Shaping a minibinder against a Streptomyces ParB/Sulfiredoxin domain protein

A tryptophan sits in a short loop between two strands of our target, a ParB/Sulfiredoxin domain-containing protein from Streptomyces. The site also includes a proline-bearing loop and a patch of charged residues and tyrosines.

Here is the target sequence: MSRYVGTLPTRLLNDDAIRPGSYPTWGHAARDFDSRSKDRKVLAGLMESLPQGQRKPILLGVDDRYHDIYVSDGHHRALALLKLGIADFSFRWCWLRAWSVDHQSERFPYHLLGL

And here is our starting design, a helical minibinder of 94 residues: MTIAEQLMKKLKELVEAFLENPNLDPEVVIGYFEEMEKVIEESPDPELAKNAAKKVMYGLFKLYRKAKEFSKEEFKEFAKDQLEGAEAFFLRLN

Here is the predicted structure of the unmutated complex.
Amino acid sequence: MSRYVGTLPTRLLNDDAIRPGSYPTWGHAARDFDSRSKDRKVLAGLMESLPQGQRKPILLGVDDRYHDIYVSDGHHRALALLKLGIADFSFRWCWLRAWSVDHQSERFPYHLLGL
Amino acid sequence: MTIAEQLMKKLKELVEAFLENPNLDPEVVIGYFEEMEKVIEESPDPELAKNAAKKVMYGLFKLYRKAKEFSKEEFKEFAKDQLEGAEAFFLRLN
């Protein structure tokens, strides 16, 4: 069974809707990446490649008990998409409840984002 | 103390700190992560240790955000749930 792949508006990558999983805010993530030459190089490569299409979906973690949606993997891609102004991004998702991960083949719960 | 016990002690300390001040500076959270990362690196399973550090950072910033968003009572319930899940996960690192 293949995993579900969906599309969401990039504008939802913000500190209120879809938050960074490994950083306190998207602003913090952006500053952290800008401070390191390795991360700047990764972002530069993504800035060149993403307009040709997103090859690797962003992984979203969901805890529906608390209406939480976080980027679990793909912070560089998320920031590059935002910087480029690309309107939509592709994603995979998993339940991320109390330190467990269960990758999903079922449809993403769009209602948690008001969709 | 075992790896799991050390990690749980740190996590419980951070939960108590959020109960005292729900608006802790993110640098305090990062400090807890750095201490816990050192403990995780002592695990005899280096592949599990690498993945665990990522999950710890995610879990700590989830606490950070919910401490601001939830009432004290809602946060206590949330934190209890997180501590139970974290303990089960950390035992694997021993």

Nothing is measured in a lab: the structures and the effects of substitutions are all computed. Each trial modifies the best design so far, which we call the baseline.

We begin with Lys55Met, in the binder's third helix, where the lysine only grazes the target's Trp99 and Val101. After this substitution, the binder shows a large gain in predicted affinity, and we carry it forward. Met55 rests against target Leu96 and Trp99, probably because an uncharged, flexible chain suits that greasy surface. The gain comes despite lost polar links to target Arg19 and Pro20.

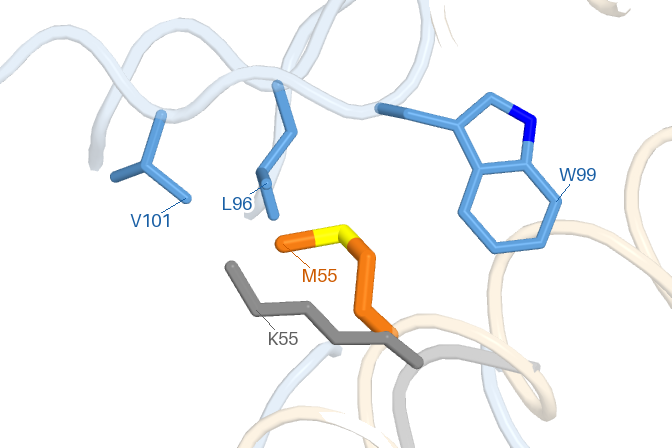
Lys55Met, with the old side chain gray, the new one orange, and target Leu96, Trp99 and Val101 blue. In every panel, a dashed line is a polar contact in that particular model; only those that persist from model to model count as bonds in the text.

Next is Ile30Ser, in the second helix, where the isoleucine brushes target His28. The prediction: a worse binder. Serine finds no lasting contact, although the binder's Arg65 gains backbone hydrogen bonds. A small polar residue may support this helix less well.

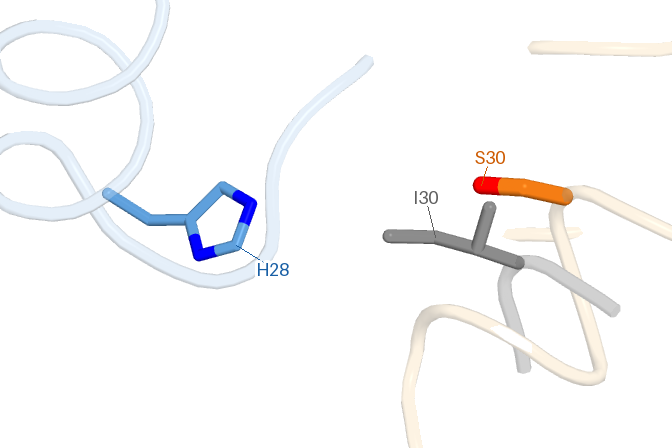
Ile30Ser beside target His28.

Now we pair Tyr64Val, in the third helix, with Ala86Val, in the fourth. The tyrosine lies on target Pro24, the alanine on Trp99. In terms of predicted binding, the pair makes the binder far inferior to the baseline. No reliable bound arrangement emerges, so contacts cannot explain the loss, and we cannot single out either valine.

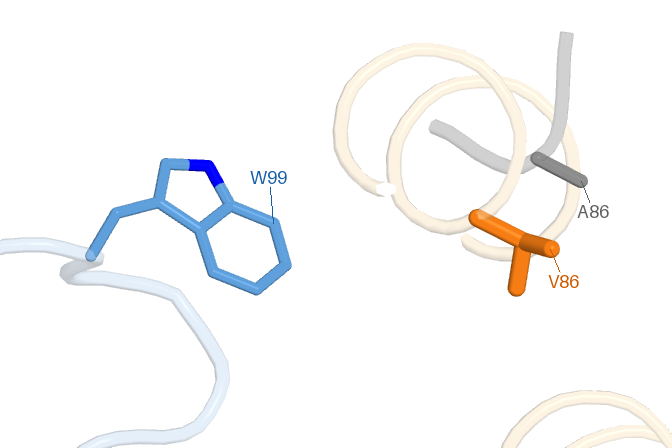
Ala86Val beside target Trp99.

Gly85, in the binder's fourth helix, lightly touches target Ala98 and Trp99. Introduce Gly85Lys and what you get is a steep decline in modelled binding. The lysine meets Ala98 but brings its positive charge near the target's Arg65, so repulsion is a plausible cause, as is crowding.

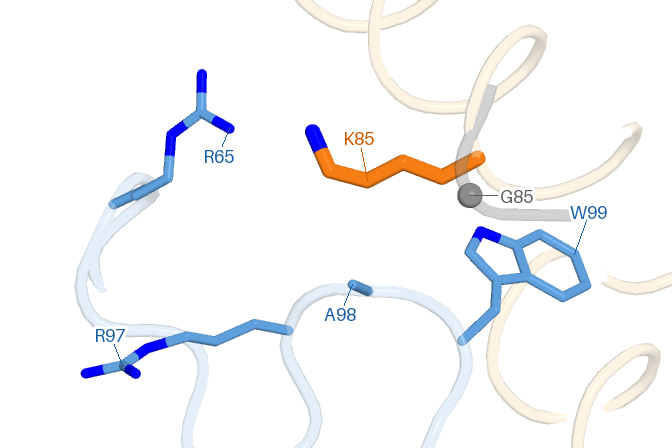
Gly85Lys with target Arg65, Arg97, Ala98 and Trp99.

Tyr64Arg replaces the binder ring lying on target Pro24, this time alone. After it, the binder shows a large loss in predicted affinity. Arginine still touches Pro24 and even hydrogen-bonds to its backbone. Proline rings stack well against aromatic faces, and the new bond apparently cannot make up for losing one.

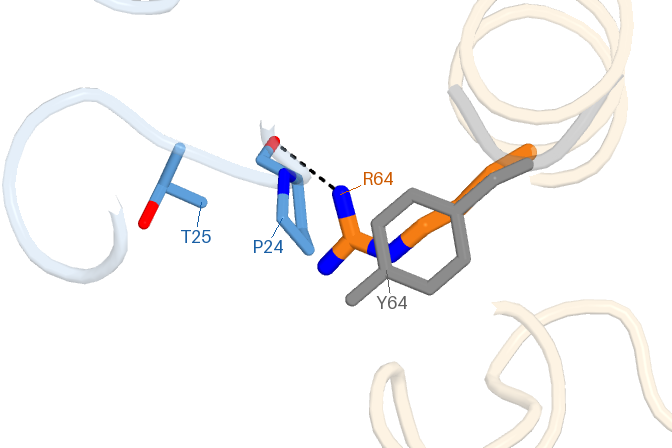
Tyr64Arg with target Pro24 and Thr25.

Phe89Trp enlarges a fourth-helix ring that leans on target Trp99. The computed result: a weaker binder. The new tryptophan keeps that contact and adds a hydrogen bond to the Trp99 backbone, while binder Met55 reaches target Val101. These contacts leave the loss unexplained.

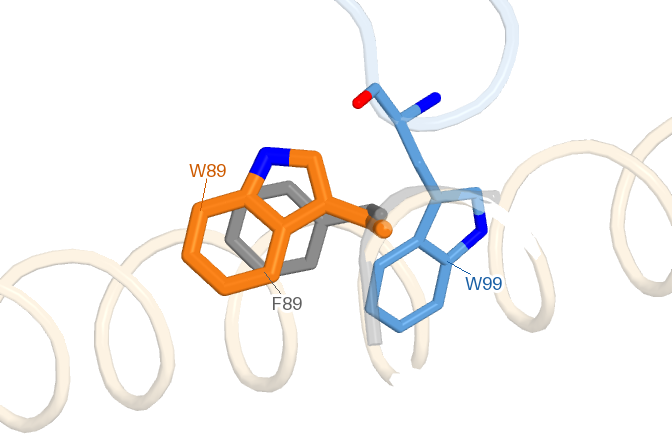
Phe89Trp beside target Trp99.

With Met55Ile we return to the methionine spanning target Leu96 and Trp99. As a partner for the target, this variant is predicted to be far inferior to the baseline. Isoleucine touches Trp99 and Val101 but gives up Leu96, suggesting that reach and shape matter as well as greasiness.

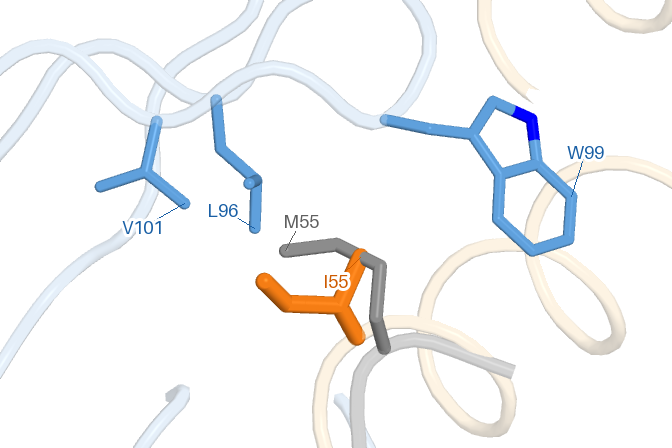
Met55Ile with target Leu96, Trp99 and Val101.

Over in the binder's first helix, Leu11 also sits against target Trp99. Introduce Leu11Arg and predicted binding falls sharply. Arginine makes no stable target contact, and binder Val56 loses Trp99 too, though Ile30 settles onto target His28. A charge probably disrupts the nonpolar pocket around the tryptophan.

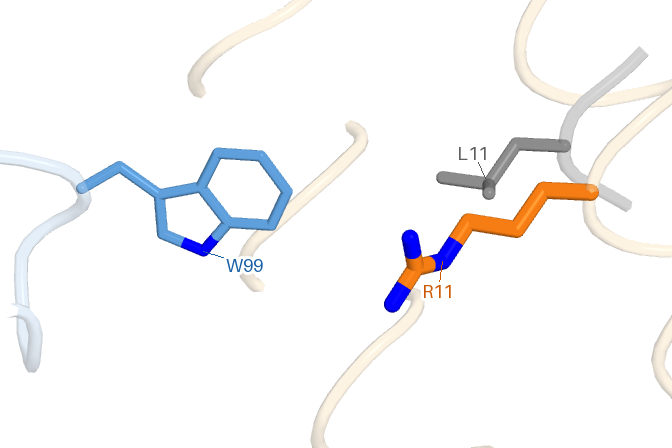
Leu11Arg beside target Trp99.

The next trial combines Met55Leu and Lys62Arg in the third helix. The methionine covers target Leu96 and Trp99, and the lysine forms salt bridges with target Asp63 and Asp68. After both changes, computed affinity is far below the baseline's. Arginine keeps those bridges and binder Glu69 regains one with target Arg19, but leucine misses Leu96. That echoes the isoleucine, though this trial cannot separate its substitutions.

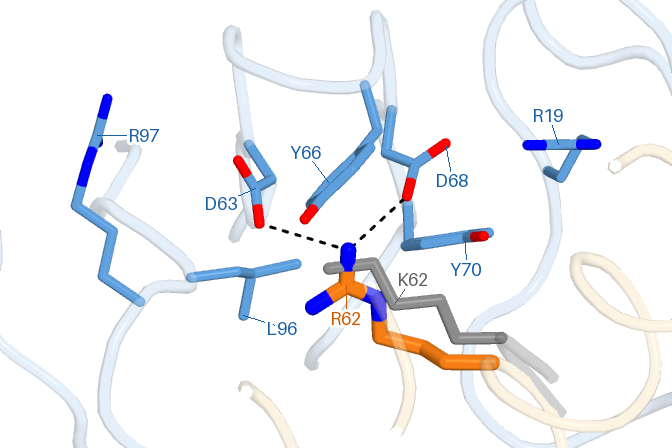
Lys62Arg with nearby target residues, including Asp63, Asp68 and Tyr70.

Now take Gly85Phe with Phe89Trp, where the glycine skims target Ala98 and Trp99 and the phenylalanine presses on Trp99. The prediction: a much worse binder. Phe85 lies against the target's Arg65 and Trp89 stays on Trp99, but binder Met55 loses Leu96 and Val56 loses Trp99. Since Phe89Trp alone costs less, bulk at position 85 likely adds to the harm.

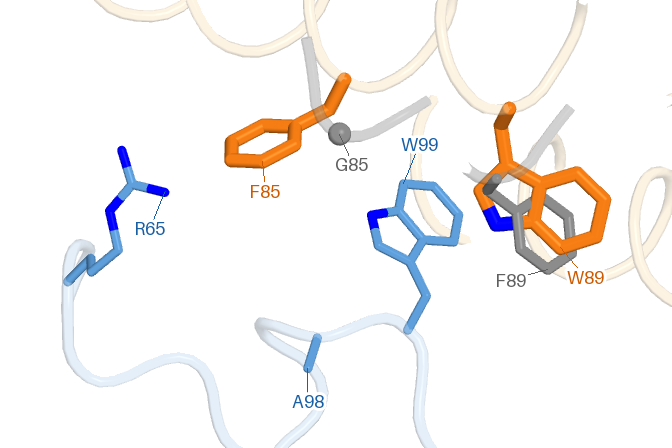
Gly85Phe and Phe89Trp with target Arg65, Ala98 and Trp99.

Gly59Trp comes together with Asp81Lys. The third-helix glycine just reaches target Trp99, and the fourth-helix aspartate forms a salt bridge with the target's Arg65. In modelled binding, the pair leaves the design far inferior to the baseline. The binder cannot be placed with confidence, so crowding and charge reversal are only possible explanations.

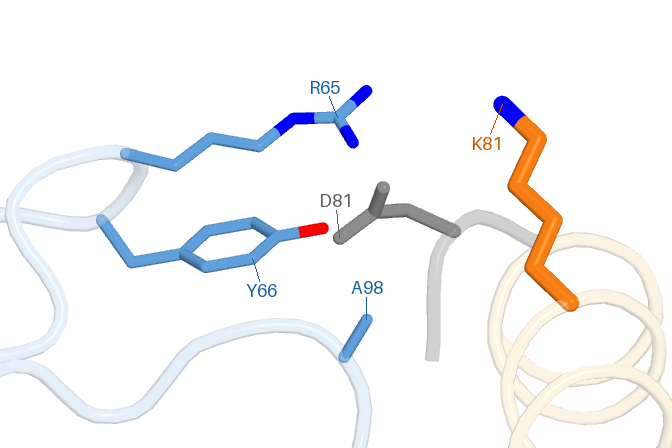
Asp81Lys with target Arg65, Tyr66 and Ala98.

The binder's own Arg65, in the third helix, lies against target Arg19 and hydrogen-bonds to the backbone of target Asp15. Introduce Arg65Tyr and you get an improvement in predicted binding, making this our new baseline. Tyrosine touches target Arg19 and Pro24 and hydrogen-bonds to the Pro24 backbone, while binder Tyr58 leaves target Gly21. The ring probably helps by covering the proline and removing a positive charge from beside another.

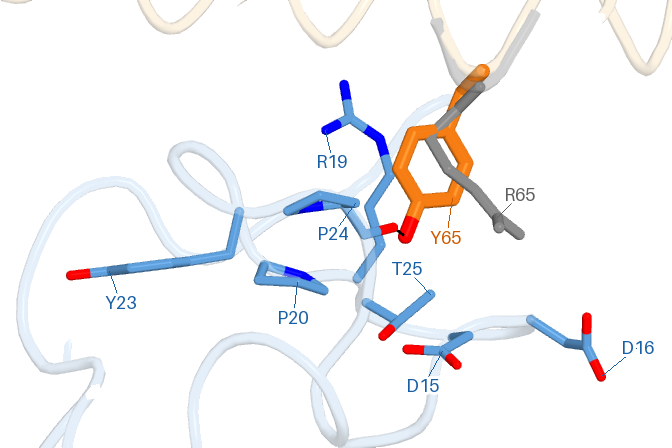
Arg65Tyr with nearby target residues, including Asp15, Arg19 and Pro24.

Asp81Asn alters the aspartate that pairs with the target's Arg65 and touches its Tyr66. After this substitution, the binder shows a loss in expected affinity. Asparagine keeps the Tyr66 contact but loses the salt bridge. Because the two side chains are so alike in size, charge is the likely difference.

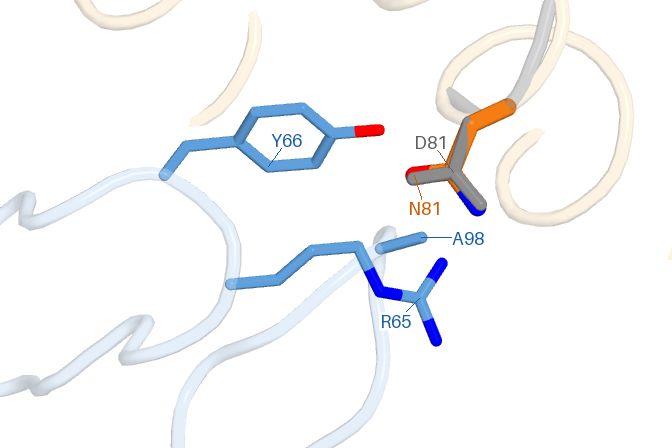
Asp81Asn with target Arg65, Tyr66 and Ala98.

Back in the third helix, we combine Phe61Trp with Lys62His. The phenylalanine covers target Ser22, Tyr23 and Pro24; the lysine bridges to target Asp63, touches Asp68 and hydrogen-bonds to the Leu96 backbone. The computed verdict: a much weaker binder. Trp61 keeps the loop contacts and His62 hydrogen-bonds to Asp68, but the Asp63 bridge is gone. The whole binder shifts, making new contacts elsewhere as its Leu11 and Met55 come off Trp99. Either substitution could be responsible.

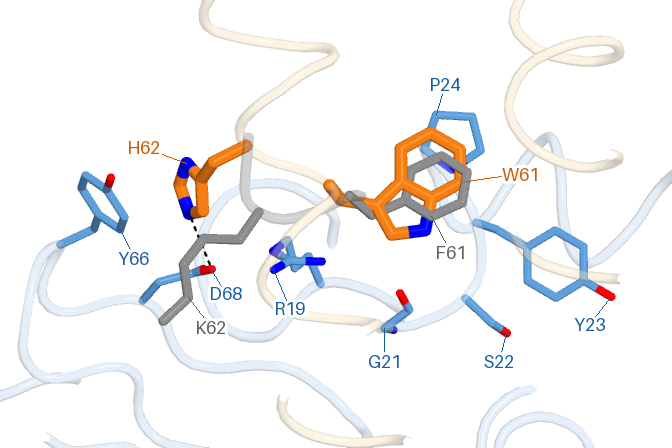
Phe61Trp and Lys62His with target residues including Ser22, Tyr23, Pro24 and Asp68.

Another third-helix pair is Val56Met with Phe61Asn. The valine touches target Trp99, and the phenylalanine lies along target Ser22 to Pro24. For binding the target, the result is predicted to be inferior to the baseline. Met56 holds Trp99, while Asn61 keeps Tyr23 and hydrogen-bonds to the Gly21 backbone. Uncovering Ser22 and Pro24 may be the cost, although the methionine could contribute.

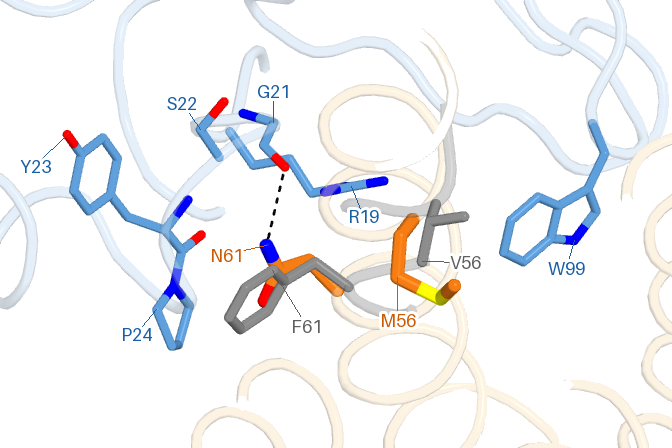
Val56Met and Phe61Asn with target Gly21 through Pro24 and Trp99.

Now Phe61Trp is paired with Tyr64Trp. Both old rings touch target Pro24, and the phenylalanine also meets Ser22 and Tyr23. Introduce these and predicted binding improves, so both join the baseline. Trp61 keeps the same partners, Trp64 extends to target Thr25, and binder Met55 and Tyr58 pick up target Val101 and Gly21, respectively. Broader rings plausibly cover the loop better, though neither earns the credit alone. This also hints that histidine was the trouble in the earlier Phe61Trp pairing.

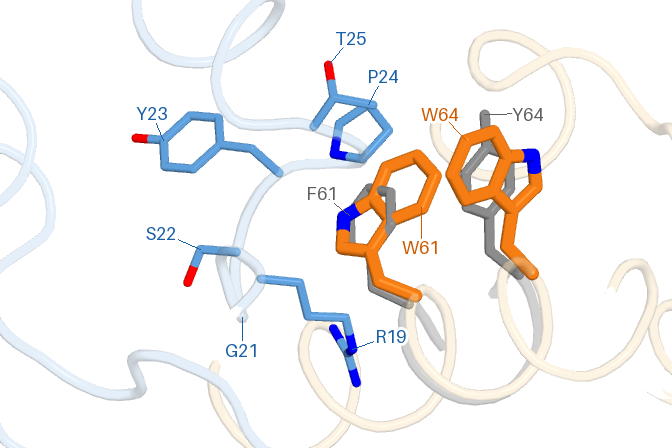
Phe61Trp and Tyr64Trp with target Arg19 and Gly21 through Thr25.

Tyr65Trp enlarges the binder ring that touches target Arg19 and Pro24 and hydrogen-bonds to the Pro24 backbone. After it, predicted affinity is about level with the baseline, and tyrosine stays. Tryptophan keeps Arg19 and the hydrogen bond, trading close contact with Pro24 for target Asp15 and Thr25, while binder Lys66 stops resting on target Tyr66. The gains and losses may simply cancel.

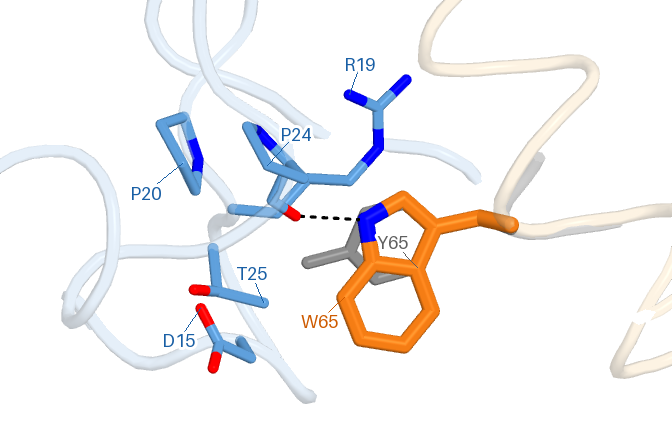
Tyr65Trp with target Asp15, Arg19, Pro20, Pro24 and Thr25.

Our best design therefore carries Lys55Met, Phe61Trp, Tyr64Trp and Arg65Tyr. It is predicted to bind far better than the start, with a confidently modelled interface.

Here is its sequence: MTIAEQLMKKLKELVEAFLENPNLDPEVVIGYFEEMEKVIEESPDPELAKNAAKMVMYGLWKLWYKAKEFSKEEFKEFAKDQLEGAEAFFLRLN

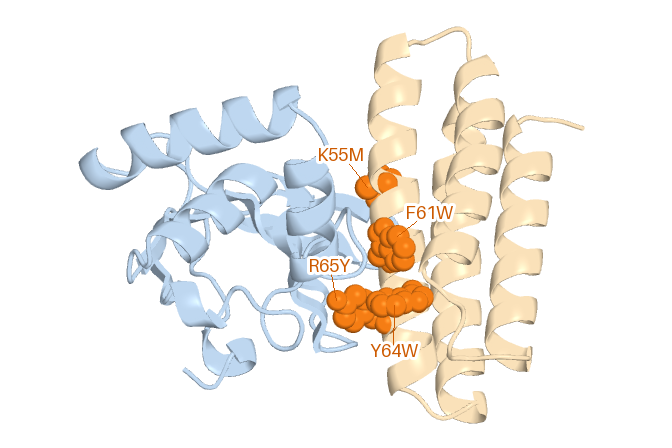
The final complex, with the target pale blue, the binder pale orange, and side chains that differ from the start as orange spheres.

So what does this target want? Around its Trp99, the predictions favor a nonpolar pocket made of binder Leu11, Met55, Val56, Ala86, Phe89 and Phe90, with methionine reaching across to target Leu96. Along the target loop from Arg19 to Thr25, they favor aromatic faces: tryptophans together at binder positions 61 and 64, and tyrosine or tryptophan at 65. At the charged patch, they favor complementary partners, with binder Lys62 facing target Asp63 and binder Asp81 facing target Arg65, while binder Phe70 and Phe78 rest on target Tyr66.

The same predictions argue against charge in the tryptophan pocket, positive side chains beside the target's arginines, added bulk at binder positions 85 and 89, and serine in place of Ile30. And they suggest that an extra hydrogen bond is a poor trade for an aromatic ring on the target's Pro24.